The target is a cupin domain-containing protein, from a family known for its β-barrel fold.

Target sequence: MTVRKVTDFINGWFIGNFEPTMLKTSAFEASIKNYQSGAEENKHLHKVAEEITVVINGVVSFNDIIFKSGDIIHVSAGEIVKFRCLEKATTVVIKIPCVKGDKYEVNSS

Starting binder, a helical miniprotein: QNMTKKEKFLLILLRRAKSDADRRQARLILRFVRKGKLSEEQAKQFIRELAERMGEGALFDAFFQ

Backbone model:
């Protein structure tokens, strides 16, 4: 049995084909994310990976749709997303498969 | 007593909603609007997105023109 803390990992990514990791695999990657109210991510897409986000607590939005604790959001490959944190939030993110360099920023105004 | 324009439109959308997902979204937006936690622009963005998903984009445009 090996025990570590989320803070031991880069940006909360604790499983995937990278270092550090709890379990090295290319099948998927998993992270825990913490956001302050007002945090935003640029519009982006993934060409290969699908993304599952579970809202553990707080309130967030994806593409101007509001989600809260217990909600699970599936983003398909090629789907453009815009993320905002509306109330301090914790999420779990899974991407399948784990692919390096698959995140593409979308130029927008 | 007096409801804002945003609140009035959200109640219309809530009444016209045909799915639990749309009703839930309308109630979530309404909660944040009533708490004063959204800018005018943020509130309109969330309301517009819901209206568009419900097929009520034209109603949104007419109401907020």

The site comprises target strand residues V59, S61, I65, I66, K68, D71, R84, L86 and E87, with loop residues N63 and D64. All structures and binding effects here are computed, and experiments would be needed to confirm them. Each step makes changes to the incumbent, the best binder so far. The first incumbent is the starting design, which the modelling cannot place reliably on the target.

If L28M and I29M in helix 2 and F46L in helix 3 were made, would you expect a stronger or weaker binder?

Prediction: Weaker. All three positions stay hydrophobic, and neither design has a dependable pose from which to read a cause.

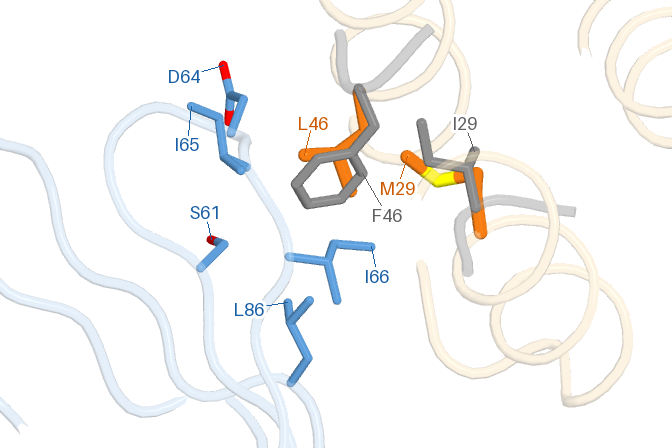
Binder changes F46L and I29M with target S61, D64, I65, I66 and L86; close-ups show old side chains in gray, new ones in orange and target residues in blue. Throughout, dashed lines are the polar contacts of just the one model drawn; the description keeps to bonds found in a majority of the models.

Would the variant with just L28M and F46L be expected to bind better or worse than the incumbent?

Prediction: Worse. Keeping I29 does not rescue the pair, and the binder's placement remains uncertain.

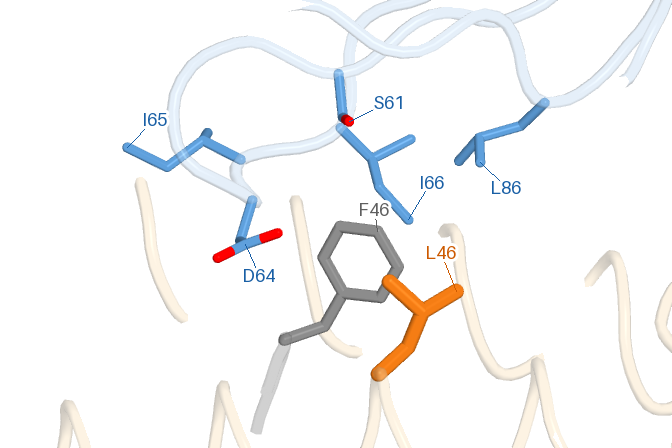
Binder change F46L with target S61, D64, I65, I66 and L86.

Does F46L alone retain, exceed or fall short of the incumbent's predicted binding?

Prediction: It falls short. Leucine is smaller and lacks the flat aromatic ring, which may matter, although no reliable contacts are available to show it.

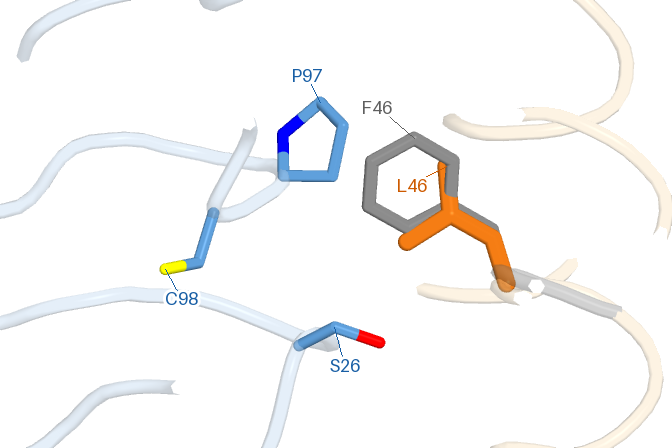
F46L with target S26, P97 and C98, the old binder laid onto the new pose.

Which label fits Q25M and L28Y in helix 2, together with F46L: beneficial, detrimental or neutral?

Prediction: Detrimental. Helix 2 loses an amide and gains a ring, but the pose stays unresolved and the changes cannot be judged separately.

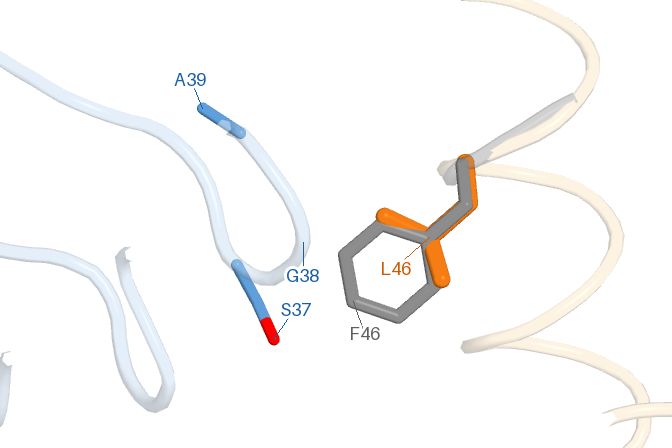
F46L with target S37, G38 and A39, the old binder laid onto the new pose.

Is the L28S variant predicted to bind more tightly than the incumbent?

Prediction: No, binding is weaker. Serine offers less hydrophobic surface and favors helices less than leucine. Without a settled pose, either explanation is conjecture.

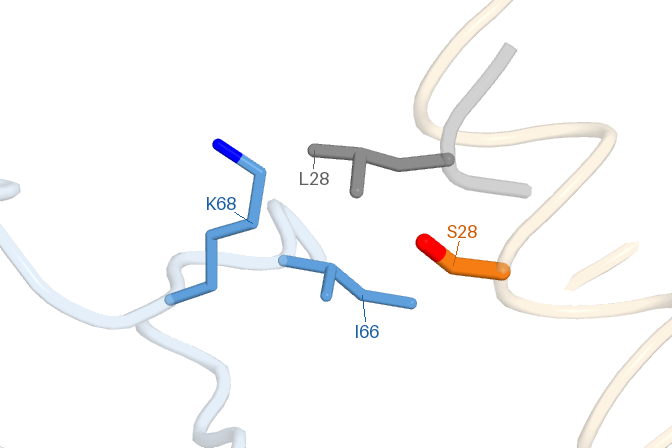
Binder change L28S with target I66 and K68.

Do F46I and R53K, both in helix 3, make the modelled association less stable?

Prediction: Yes, it becomes less stable. The ring at 46 goes while the positive charge at 53 stays. Again there is no trustworthy interface to explain the result.

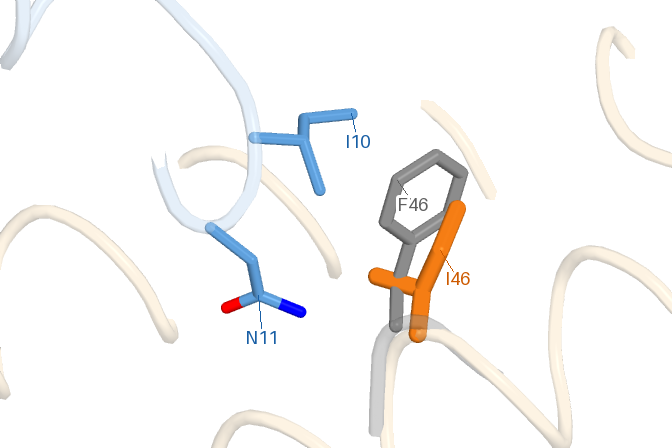
F46I with target I10 and N11, the old binder laid onto the new pose.

If R24Q and R31Q in helix 2 and E49T in helix 3 were made, would you expect a stronger or weaker binder?

Prediction: Stronger. A well-defined pose appears, with binder T49 resting against target D64. Binder Q24 only grazes target K68, and Q31 has no consistent partner. Removing a negative charge beside D64 plausibly relieves repulsion, though no change is tested alone. All three are carried forward.

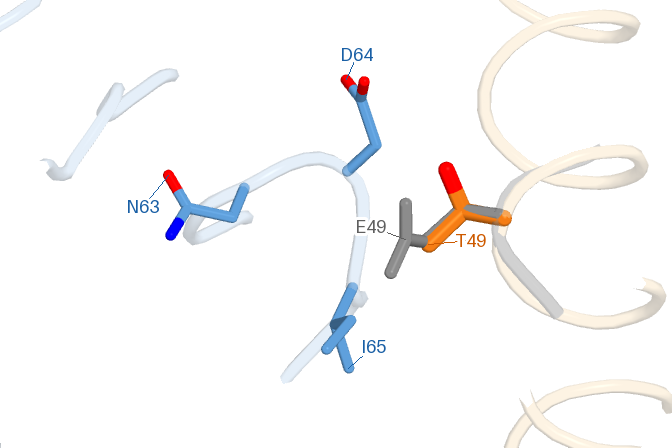
Binder change E49T with target N63, D64 and I65.

Would the variant with L28M in helix 2 and Q45R in helix 3 be expected to bind better or worse than the incumbent?

Prediction: Better. Binder L28 lay against target I66 and K68, and the flexible methionine also reaches V59. Binder Q45 merely brushed target D64 and K82, whereas arginine packs against D64 and forms a salt bridge with it, despite nearing the positive target R84. Either change could be responsible, and both are kept.

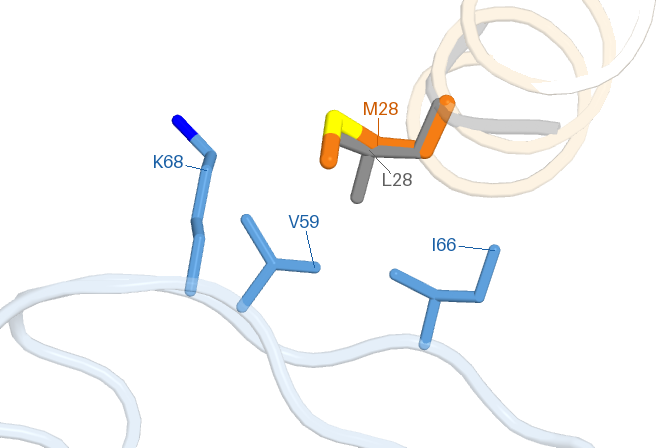
Binder change L28M with target V59, I66 and K68.

Do Q24E and I29V in helix 2, with L38W in the following loop, retain, exceed or fall short of the incumbent's predicted binding?

Prediction: They retain it. Binder E24 turns a glancing contact with target K68 into a salt bridge, and V29, like isoleucine, only skims target I66. Binder L38 hardly reached target L86, while tryptophan covers both L86 and I66. Binder F32 also gains I66, but binder K37 loses its salt bridge to target E87. Gains and losses may cancel, and the incumbent stays.

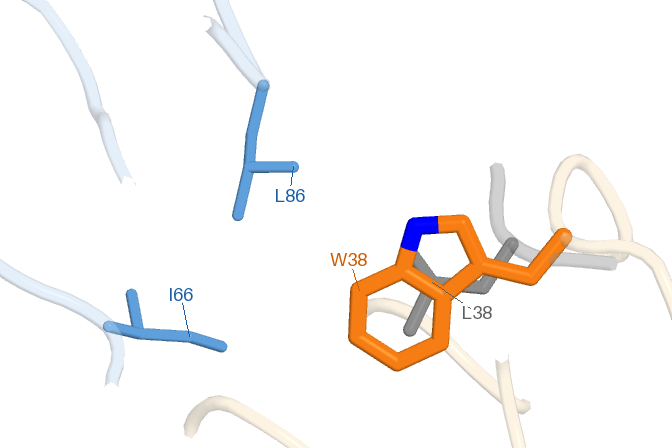
Binder change L38W with target I66 and L86.

Which label fits Q24E and F32Y in helix 2, together with F46I: beneficial, detrimental or neutral?

Prediction: Detrimental. Binder E24 again pairs with target K68. At binder position 32, tyrosine keeps target V59 and E87 and hydrogen-bonds to the latter, but gives up L86. Binder F46 spanned target S61, D64, I66 and L86, whereas isoleucine reaches only D64 and I66. Binder K37 also loses its bridge to E87. Reduced cover over the hydrophobic L86 may outweigh the new polar bonds.

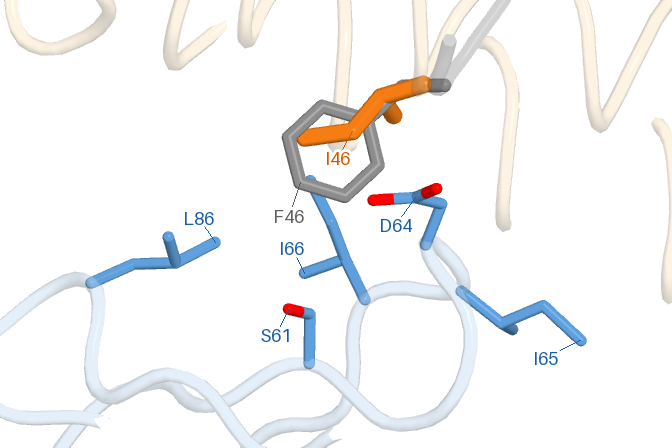
Binder change F46I with target S61, D64, I65, I66 and L86.

Is the I29M variant predicted to bind more tightly than the incumbent?

Prediction: No, binding is weaker. Both side chains touch target I66 only lightly, but binder Q25, one helical turn away, stops packing against target I65. Isoleucine may help hold that neighbor in position.

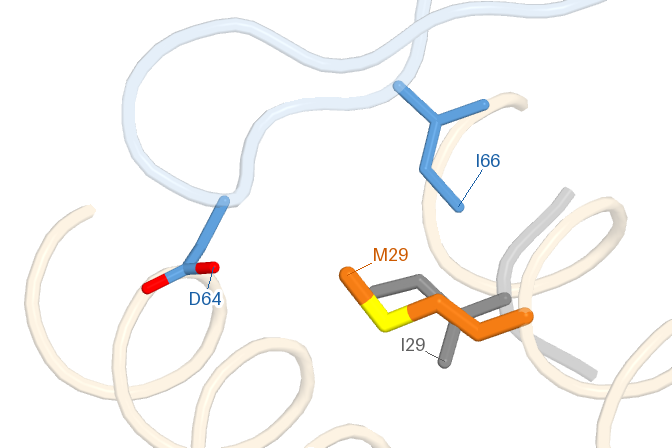
Binder change I29M with target D64 and I66.

Do Q25Y and K35A in helix 2, with T49N in helix 3, make the modelled association less stable?

Prediction: Yes, far less stable. The complex no longer has a reliable pose. Binder Q25 had nestled against target I65 and I66 and hydrogen-bonded to the I66 backbone, K35 had formed a salt bridge with target E87, and T49 had packed against target D64. Tyrosine lacks the amide and alanine the charge, but the loss cannot be assigned to one change.

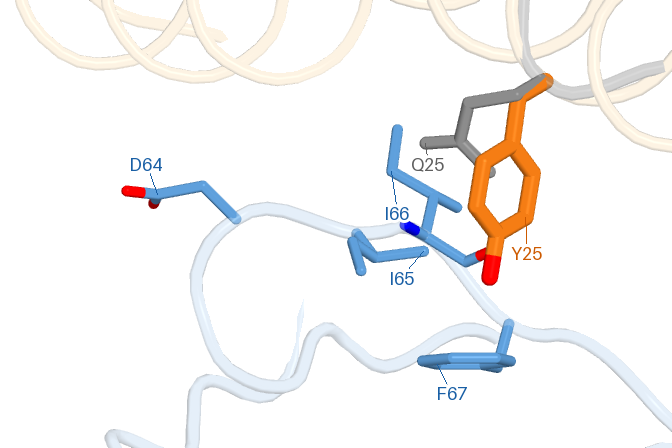
Q25Y with target D64, I65, I66 and F67, the variant laid onto the earlier design's pose.

If Q42L were made in helix 3, would you expect a stronger or weaker binder?

Prediction: Stronger. Glutamine scarcely met target R84, while leucine packs against it, probably exploiting the nonpolar stem of the arginine. The gain comes even though binder K37 loses its salt bridge to target E87. This variant becomes the incumbent.

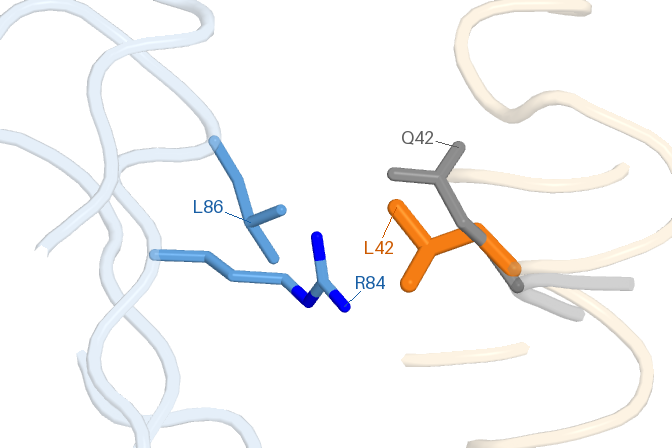
Binder change Q42L with target R84 and L86.

Would the variant with Q24R and F32L in helix 2 and K37R in the loop be expected to bind better or worse than the incumbent?

Prediction: Better. Position 24 returns to its original arginine, replacing a faint contact with target K68 by a salt bridge to target D71, although the like charge of K68 is close. Binder L32 keeps target E87 and trades V59 and L86 for I66, against which binder I29 now packs too. Binder R37 forms a bridge to E87, where lysine had no lasting contact. Added charge pairing and closer packing around I66 may both contribute, and all three changes are kept.

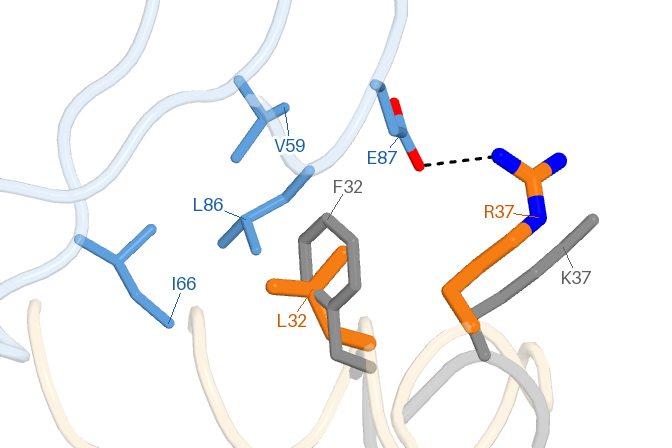
Binder changes F32L and K37R with target V59, I66, L86 and E87.

Do Q25M and M28W in helix 2, with L42T in helix 3, retain, exceed or fall short of the incumbent's predicted binding?

Prediction: They fall far short. The pose becomes uncertain. Methionine cannot reproduce binder Q25's hydrogen bond to the target I66 backbone, tryptophan may be too bulky where M28 met target I66 and K68, and threonine offers target R84 less nonpolar surface than leucine. Any of these could contribute.

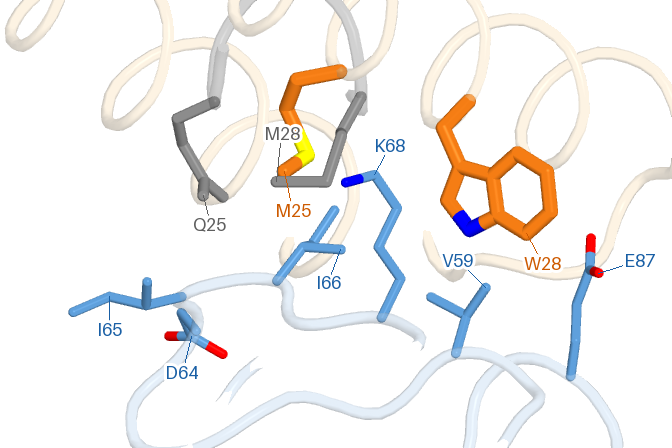
Binder changes M28W and Q25M with target V59, D64, I65, I66, K68 and E87.

Which label fits I29L: beneficial, detrimental or neutral?

Prediction: Detrimental. Leucine still packs against target I66, but binder Q25 loses its packing with target I65, and binder F46 loses I66. Since methionine also disturbed Q25, while valine was tolerated alongside other changes, position 29 may prefer a β-branched side chain.

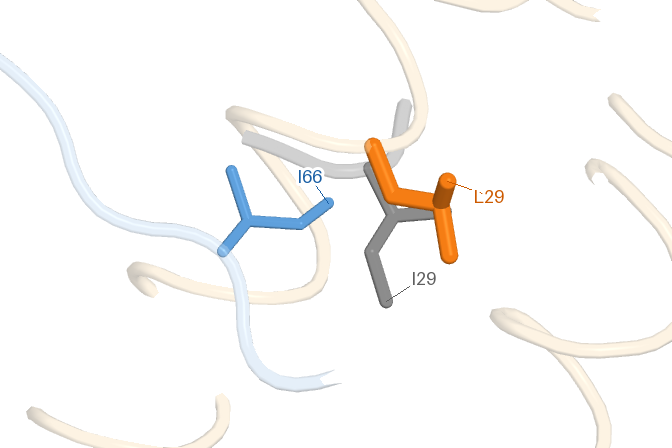
Binder change I29L with target I66.

The best design overall carries L28M, R31Q, F32L, K37R, Q42L, Q45R and E49T. It is predicted to bind far better than the start, with a confidently modelled interface.

Final binder sequence: QNMTKKEKFLLILLRRAKSDADRRQARMILQLVRKGRLSEELAKRFIRTLAERMGEGALFDAFFQ

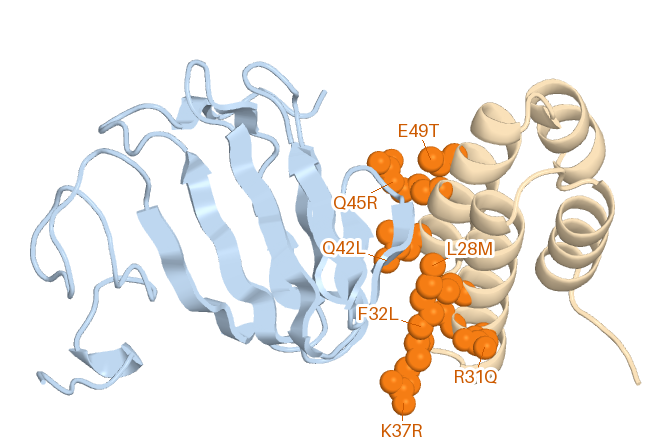
The final complex, with the target in pale blue, the binder in pale orange and side chains that differ from the start as orange spheres.

The predictions favor a hydrophobic cluster around target I66, built from binder M28, I29, L32 and the aromatic F46, which also reaches target L86. Beside it, they favor a glutamine at binder position 25 to bond with the I66 backbone, and a leucine at 42 to lie against target R84. Around the edge, they favor positive binder side chains facing target acids: R24 with D71, K35 and R37 with E87, and R45 with D64, which also has the small, uncharged binder T49 beside it.

The predictions argue against methionine or leucine at binder position 29, against shrinking F46 and against replacing Q25. A negative charge at 49 and a bulky ring at 28 also look unfavorable. Only the preferences at 29 and 42 rest on single changes within a well-defined interface, so the others are more tentative.